# A minibinder against an acyl-CoA dehydrogenase

## The starting design

The starting design was a 68-residue minibinder that laid two helices across a largely helical surface of an acyl-CoA dehydrogenase from Nocardioides. All structures and outcomes here were predicted computationally, and none was tested experimentally.

Target sequence: QEAGLLDPEYQLAMLRFREEHMLSGAARRLKRGMDQGMNPGVVFSRVQDHVIASAEAHMERLVLEAFVAKIRELPEGDLRVALSLLCDLHALSVIEADRAWFMEHGRLTTQRSKSISREINSLCRKVRPLAGDLVDSLGVPHAMLRAPALVGPVG

Starting binder sequence: SPDLSSLLALRRELIRADIIAFFAAVVEFKEDDDDDDDDDDDDEELVKKIRDAFDEADETVIEKAEES

The predicted pose of the binder on its target:
């Protein structure tokens, strides 16, 4: 299945699916607990973890949409290429970090998961020479703090 | 240029605001009859309401951070 790991439609579809699924699940759990009259502390504790996961999924999708929108505004050139590398690295790192979830929900095969890992390594090598300029020029979105290229020394 | 500590702190503030917005949105949506069917149509409306609440909360946090 080669829908193109670097295709923003693929990346957006993956993150949108996760966000919608997690939001729906968290909301359903809260409603059931309230309707069943469960101990409020138990309901809150169970739902809070799901809400946090939902908020993280939302934020990661938002960052991806912002990347895609900004890239489309840029003319062809070094800046567009650099931002595209960061966009791809963000999207694939997010998917890889949550691969068990995506695989559990039938959205990621073992073969594709390995392809993502290889592509992330390739992207990291391409970004590393640019990291100082990118941080200074663009202001790295906070969601990119989890990307491999930005977590290690980038100085 | 912002450092990693400042970016992590902003992320935590955004998550906290999203949690509050989530609970407010679900309470406002009401608890009527939606959970008996597990109907995806009702989930879509609720998901949209929560997303809108997240967007509004995120914008407020970001605006305050930019004013500093």
């Amino acid at each position: 299945q080669e829908a193109g790991l670097l295709d923003p439609e693929y990346q957006l579809a993956m993150l949108r699916f996760r966000e919608e699924h997690m939001l729906s699940g968290a909301a359903r759990r809260l409603k059931r607990g309230m309707d069943q009259g469960m101990n409020p502390g138990v309901v809150f504790s169970r739902v809070q973890d799901h809400v946090i996961a939902s908020a993280e999924a939302h934020m990661e999708r938002l960052v991806l949409e912002a990347f895609v929108a900004k890239i489309r505004e840029l003319p062809e050139g070094d800046l567009r290429v650099a931002l595209s590398l960061l966009c791809d690295l963000h999207a694939l790192s997010v998917i890889e970090a949550d691969r068990a979830w995506f695989m559990e929900h039938g959205r990621l095969t073992t073969q594709r998961s390995k392809s993502i890992s290889r592509e992330i390594n390739s992207l990291c090598r391409k970004v590393r020479p640019l990291a100082g300029d990118l941080v200074d020029s663009l202001g790295v979105p906070h969601a990119m703090l989890r990307a491999p290229a930005l977590v290690g020394p980038v100085g | 240029s912002p450092d990693l500590s400042s970016l992590l702190a902003l992320r935590r503030e955004l998550i906290r605001a999203d949690i509050i917005a989530f609970f407010a949105a679900v309470v406002e949506f009401k608890e009527d009859d939606d959970d008996d069917d597990d109907d995806d149509d009702d989930d879509e409306e609720l998901v949209k309401k929560i997303r809108d609440a997240f967007d509004e909360a995120d914008e407020t946090v970001i605006e305050k951070a930019e004013e500093s």

On the binder's first helix, Leu14, Ile15, Ile19, Phe22, Phe23 and Val26 covered a hydrophobic strip that included target Leu30, Phe44, Val51, Ala55 and Met59. On the second, Val47 and Phe54 met target Leu23. Binder Arg11, Asp43 and Arg51 formed salt bridges, and binder Asp58 hydrogen-bonded to target His58.

Each variant was made from, and compared with, the best design so far, called the reference.

## Tryptophan in place of Phe54

Binder Phe54, on the second helix, lay against target Leu23, Ala55 and His58. With tryptophan there, interaction with the target was predicted to be strongly favoured, and this variant became the reference.

Tryptophan kept those neighbours and added target Ser54, suggesting that its larger ring filled the site better. The binder also shifted, losing salt bridges to target Glu19 and Glu56.

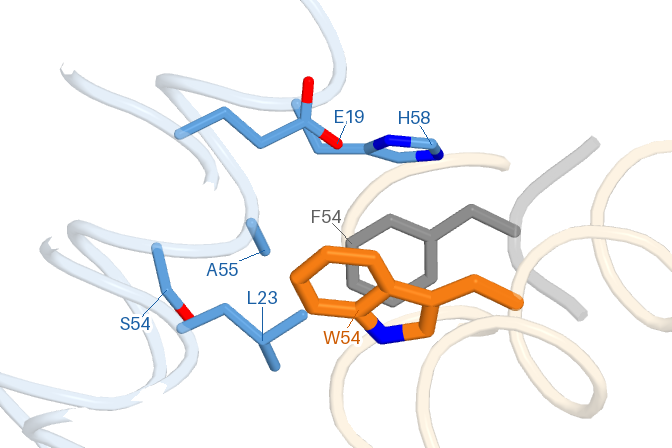
Tryptophan (orange) in place of binder Phe54 (gray), with target Glu19, Leu23, Ser54, Ala55 and His58 (blue). The close-ups each come from a single predicted structure, whose polar contacts are dashed; the description keeps to bonds found in a majority of the models.

## Alanine in place of Asp18

On the first helix, binder Asp18 only grazed target Ala55, His58 and Met59. For predicted binding, alanine was beneficial, and it was carried forward.

Its methyl group settled against target Ala55, while binder Trp54 exchanged that contact for one with target Glu19. A small nonpolar residue probably avoided the cost of partly burying a charge.

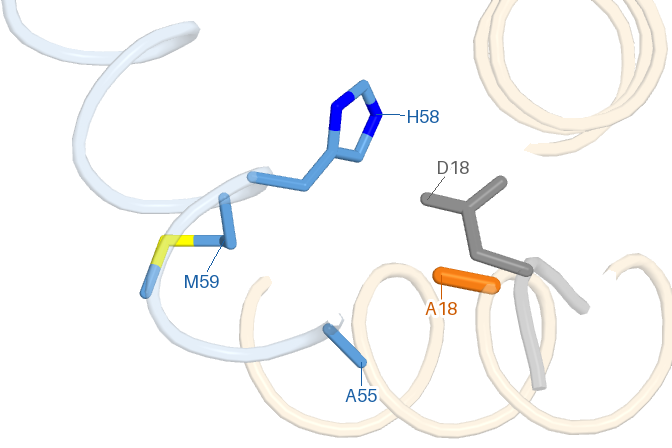
Alanine in place of Asp18, with target Ala55, His58 and Met59.

## Tryptophan in place of Arg11

Binder Arg11, on the first helix, rested on target Met59. Tryptophan appeared to impair modelled binding, so arginine stayed.

The ring reached target Met59 and Val63, but binder Ala18 and Ile19 lost touch with target Ala55 and Ile52, respectively. Added bulk or lost charge may have unsettled the helix.

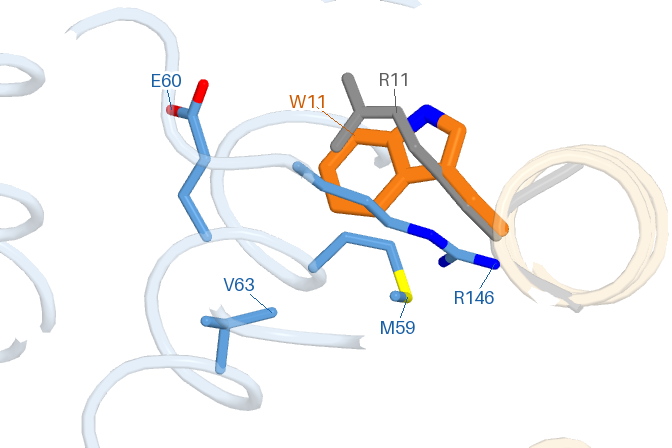
Tryptophan in place of Arg11, with target Met59, Glu60 and Val63.

## Phenylalanine in place of Asp55

Binder Asp55, on the second helix, made only glancing contact with target His58. The computed verdict on phenylalanine was a large loss.

The ring found no lasting partner, so the mutation probably traded a well-solvated charge for exposed hydrophobic surface.

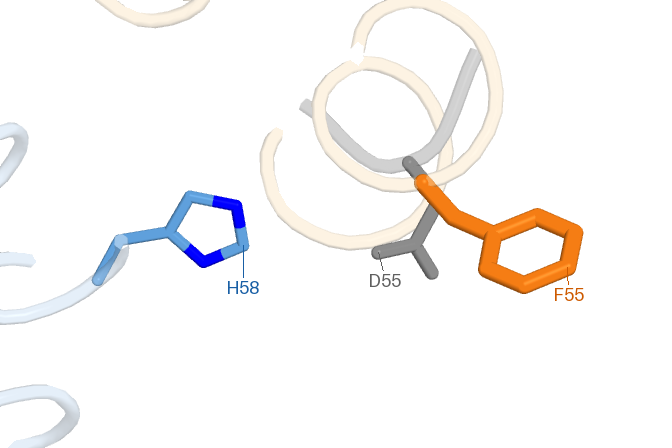
Phenylalanine in place of Asp55, with target His58.

## Leucine in place of Arg51

From the second helix, binder Arg51 formed a salt bridge with target Glu20. Predicted binding after the change to leucine was reduced.

Leucine lay against target Leu23, a hydrophobic contact that apparently did not repay the lost charge pair.

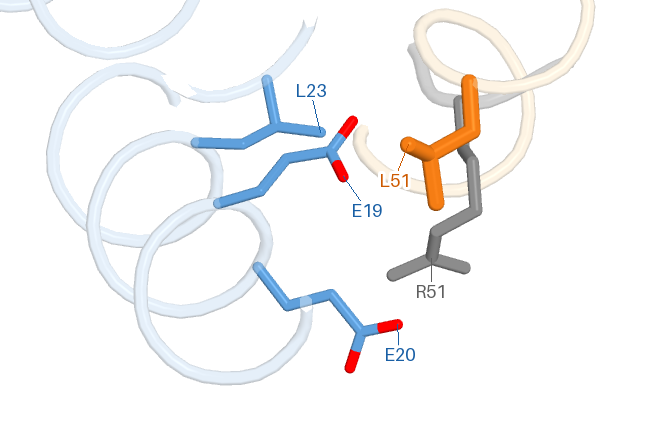
Leucine in place of Arg51, with target Glu19, Glu20 and Leu23.

## Isoleucine in place of Leu4

Binder Leu4, early in the first helix, had no consistent target partner. The prediction was that isoleucine left binding about unchanged, and leucine was retained.

Isoleucine touched target Met144, but this contact was perhaps too peripheral to matter.

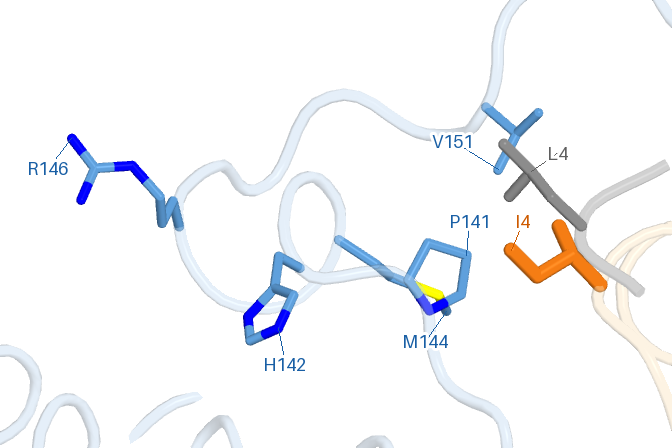
Isoleucine in place of Leu4, with target Pro141, His142 and Met144.

## Lysine in place of Ala18

Binder Ala18 sat against target Ala55. Under the lysine variant, interaction was predicted to be strongly disfavoured.

Lysine stretched across target Ala55, His58 and Met59, and binder Asp58 lost its hydrogen bond to that histidine. Since alanine had outperformed both aspartate and lysine, the site seemed to suit a small, uncharged side chain.

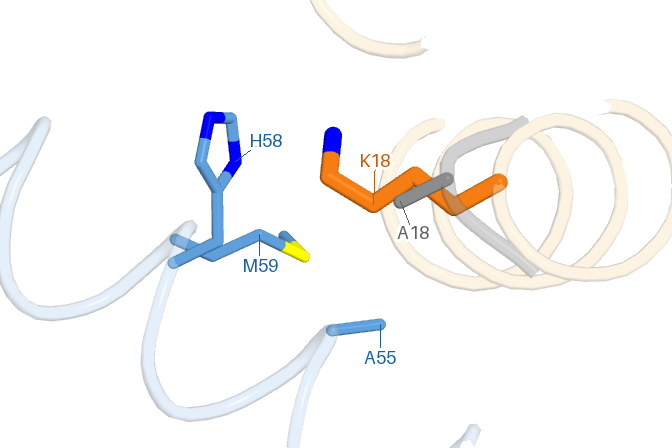
Lysine in place of Ala18, with target Ala55, His58 and Met59.

## Arginine in place of Val47

Binder Val47, on the second helix, fitted against target Leu23 and Ser24. For modelled binding, arginine was very harmful.

It kept both contacts and added a salt bridge to target Glu20, so the contacts alone did not explain the loss. A long, charged chain may have been costly to accommodate where compact valine had been.

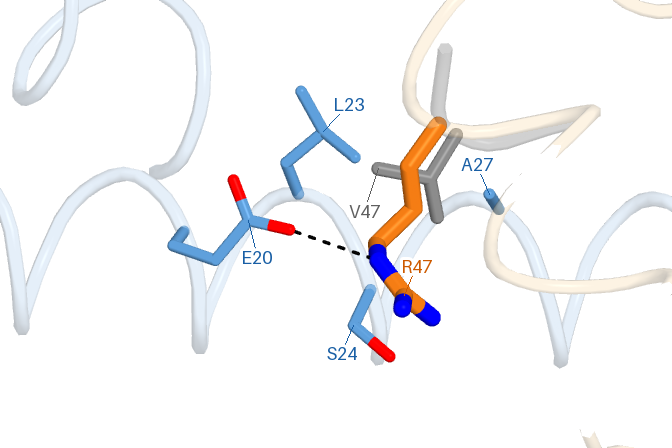
Arginine in place of Val47, with target Glu20, Leu23 and Ser24.

## Asparagine in place of Phe23

On the first helix, binder Phe23 touched target Leu30, Phe44 and Val51. Asparagine appeared to have little effect on predicted binding and was not adopted.

It retained only target Phe44, which binder Val26 and Val27 now also reached. These neighbours may have compensated for the missing ring.

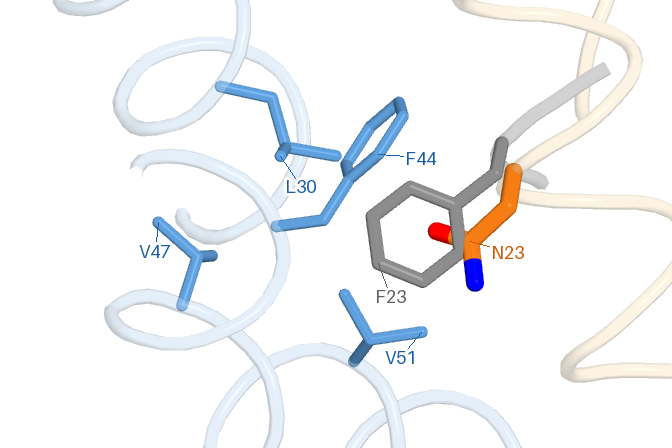
Asparagine in place of Phe23, with target Leu30, Phe44 and Val51.

## Tyrosine in place of Asp42

Binder Asp42, on the second helix, brushed target Lys31. When tyrosine was modelled, the verdict was a loss.

The ring leaned on the same lysine, but a negative charge may have suited that positive neighbour better.

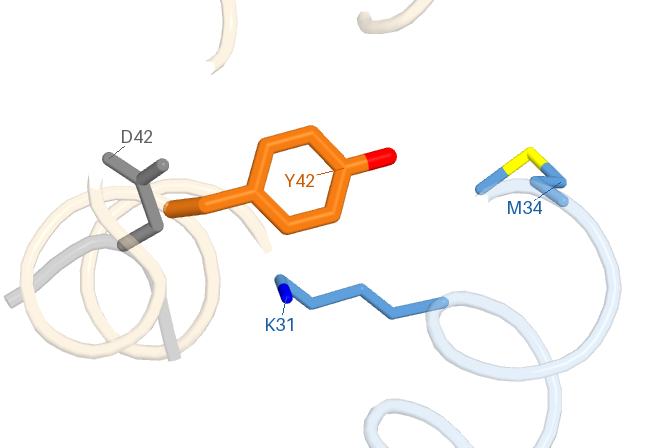
Tyrosine in place of Asp42, with target Lys31 and Met34.

## Arginine in place of Asp58

Binder Asp58, on the second helix, hydrogen-bonded to target His58 and also touched target Leu62. With arginine, computed binding was sharply reduced.

Arginine kept only the leucine contact, and binder Arg11 and Ala18 lost their packing as well. The short acidic side chain had probably helped hold the binder in position through its hydrogen bond.

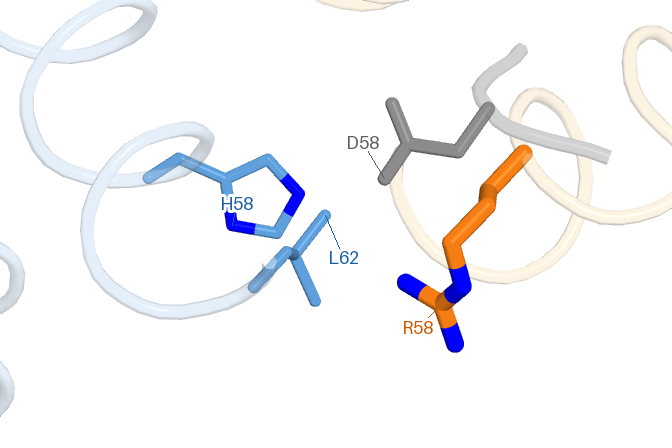
Arginine in place of Asp58, with target His58 and Leu62.

## Serine in place of Pro2

Binder Pro2, in the N-terminal loop, scarcely reached target His142. Serine was predicted to leave binding much the same, and the reference stood.

Serine made no persistent contact, as might be expected near a loose chain end. New contacts elsewhere, with target Ala27 and Lys31, brought no evident benefit.

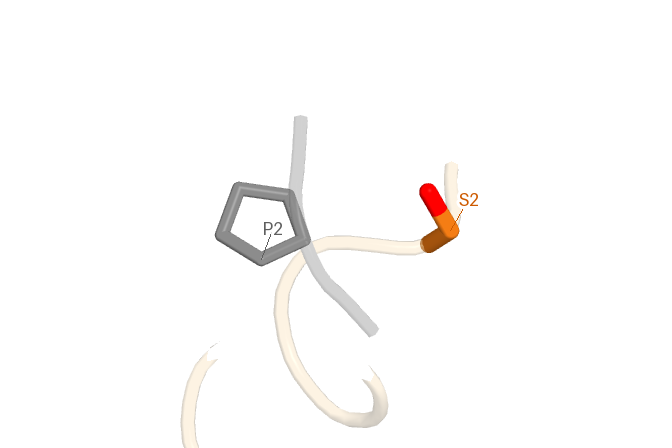
Serine in place of Pro2, with no target residue near enough to draw.

## Methionine in place of Ile19

On the first helix, binder Ile19 nestled against target Val51 and Ile52. Under the methionine variant, the modelled interaction was disfavoured.

Methionine held on to target Ile52 alone. Branched isoleucine probably matched this patch better than a flexible, unbranched chain did.

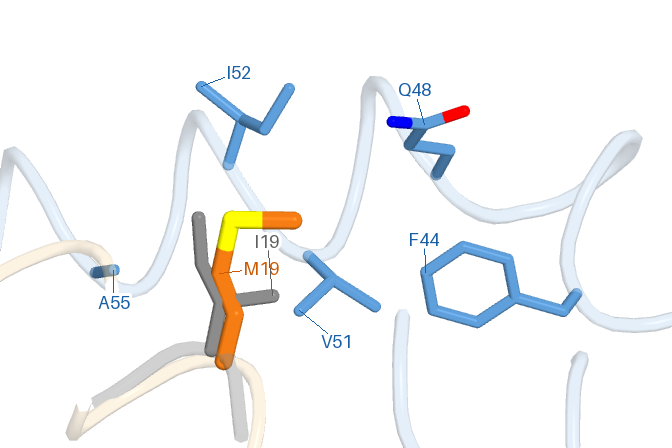
Methionine in place of Ile19, with target Phe44, Val51 and Ile52.

## Leucine in place of Ile50

Binder Ile50, on the second helix, contacted target Leu23. For predicted binding, leucine was very harmful.

The binder could no longer be placed reliably, leaving no contacts to interpret. Because the two residues are isomers, the result hinted that side-chain shape mattered here.

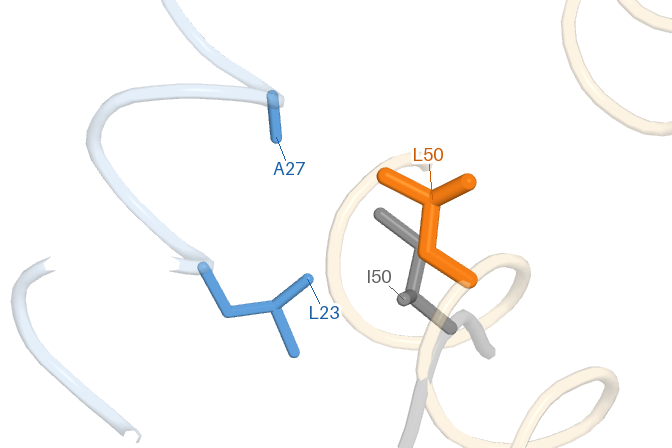
Leucine in place of Ile50, with target Leu23 and Ala27.

## Glutamine in place of Asp58

In the reference, binder Asp58 still hydrogen-bonded to target His58 beside target Leu62. Glutamine appeared to impair computed binding severely.

No dependable arrangement of the complex emerged. Glutamine and arginine can both form hydrogen bonds, so aspartate's charge or shorter reach was probably what counted.

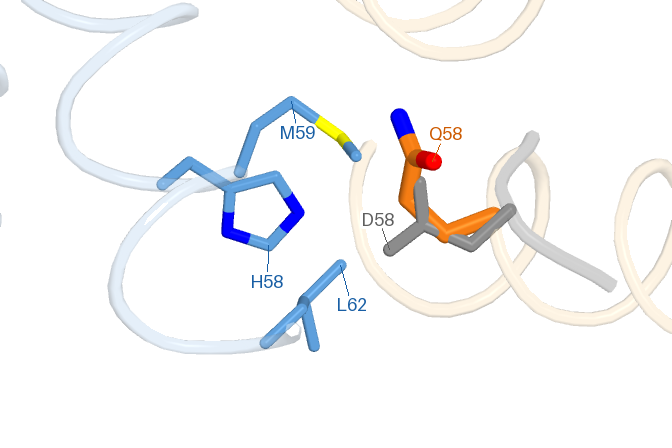
Glutamine in place of Asp58, with target His58, Met59 and Leu62.

## Leucine in place of Arg11

Binder Arg11 lay along target Met59. The predicted verdict on leucine was a loss.

Leucine preserved that contact, as tryptophan had. Arginine therefore seemed to offer more than packing, perhaps an attraction to nearby acidic target residues.

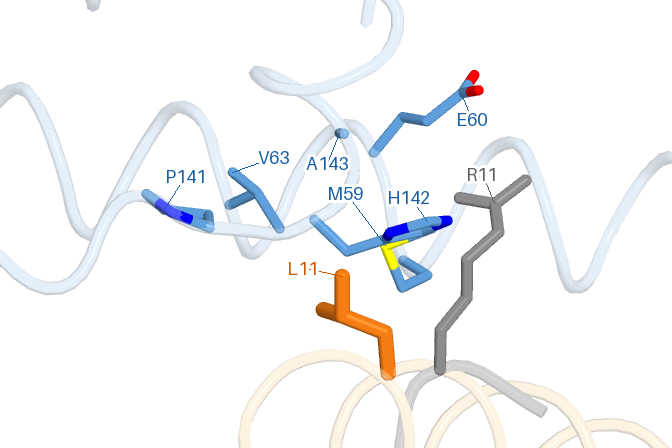
Leucine in place of Arg11, with target Met59, Glu60, Val63 and Pro141.

## Lysine in place of Trp54

Binder Trp54 spanned target Glu19, Leu23, Ser54 and His58. Expected binding after the change to lysine was greatly reduced.

The binder's placement became uncertain. With tryptophan ahead of both phenylalanine and lysine, the site seemed to reward a broad aromatic surface.

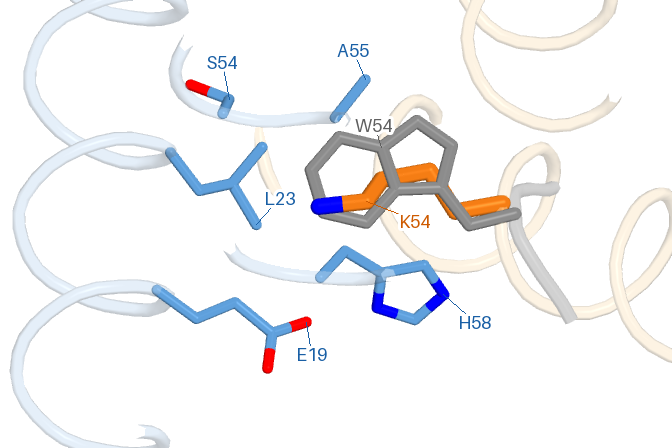
Lysine in place of Trp54, with target Glu19, Leu23, Ser54 and His58.

## Arginine in place of Phe23

Binder Phe23 still covered target Leu30, Phe44 and Val51. The prediction was that arginine strengthened binding greatly, and this variant became the reference.

Arginine itself touched only target Phe44, but the binder shifted. Its Leu4 now met target Ala66 and Phe67, and its Leu7 met target Leu62. This distant packing may explain the gain. Removing the ring was apparently not enough, since asparagine had been neutral; arginine's length or charge may have encouraged the new position.

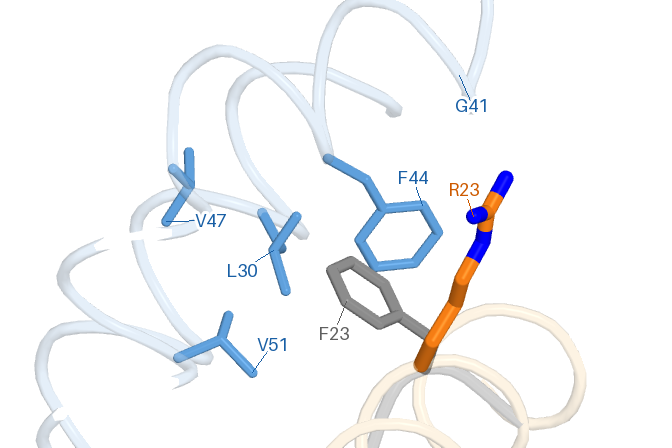
Arginine in place of Phe23, with target Leu30, Phe44 and Val51.

## Leucine in place of Arg11, alongside Arg23

In the new reference, binder Arg11 both touched target Met59 and formed a salt bridge with target Glu60. With leucine, interaction was predicted to be strongly disfavoured.

The complex had no trustworthy geometry. The penalty was larger than for the same mutation earlier, plausibly because there was now a salt bridge to lose.

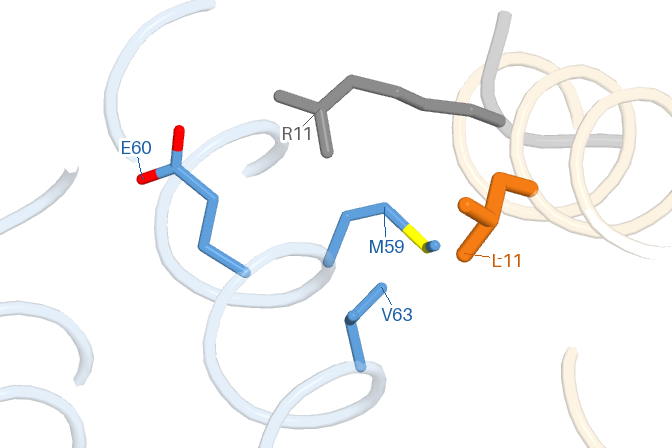
Leucine in place of Arg11, with target Met59, Glu60 and Val63.

## The final design

The best design carried tryptophan in place of Phe54, alanine in place of Asp18 and arginine in place of Phe23. It was predicted to bind far better than the starting design, with a confidently modelled interface.

Final binder sequence: SPDLSSLLALRRELIRAAIIAFRAAVVEFKEDDDDDDDDDDDDEELVKKIRDAWDEADETVIEKAEES

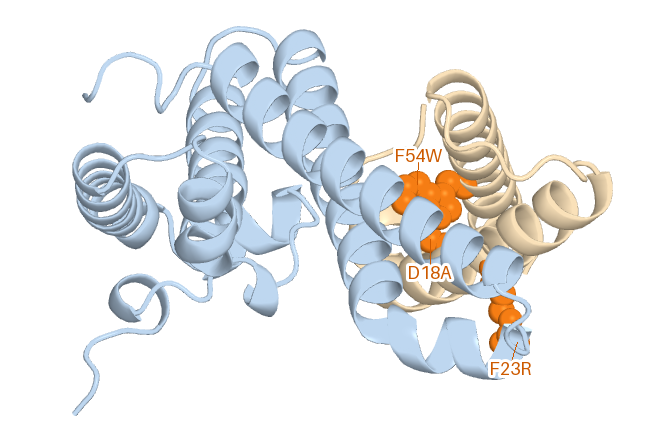
The final complex, with the target pale blue, the binder pale orange and the side chains that differ from the start as orange spheres.

## What this target wants from a binder

On the binder's first helix, the predictions favoured small alanine at position 18 against target Ala55, branched isoleucine at 19 against target Ile52, and arginine at 11 beside target Met59 and Glu60. They also favoured arginine at 23, next to target Phe44, which came with added packing by binder Leu4 and Leu7. Binder Ile15, Phe22 and Val26 covered more of the hydrophobic strip but were never varied.

On the second helix, the predictions favoured tryptophan at 54, with valine at 47 and isoleucine at 50, all gathered around target Leu23. The preferred polar partners were aspartate at 58 for target His58 and arginine at 51 for target Glu19 and Glu20.

The predictions argued against long, charged side chains at binder positions 18, 47 and 54, and against hydrophobic or aromatic replacements for the charges at 11, 42, 51 and 55. Even mild substitutions at 19, 50 and 58 were disfavoured.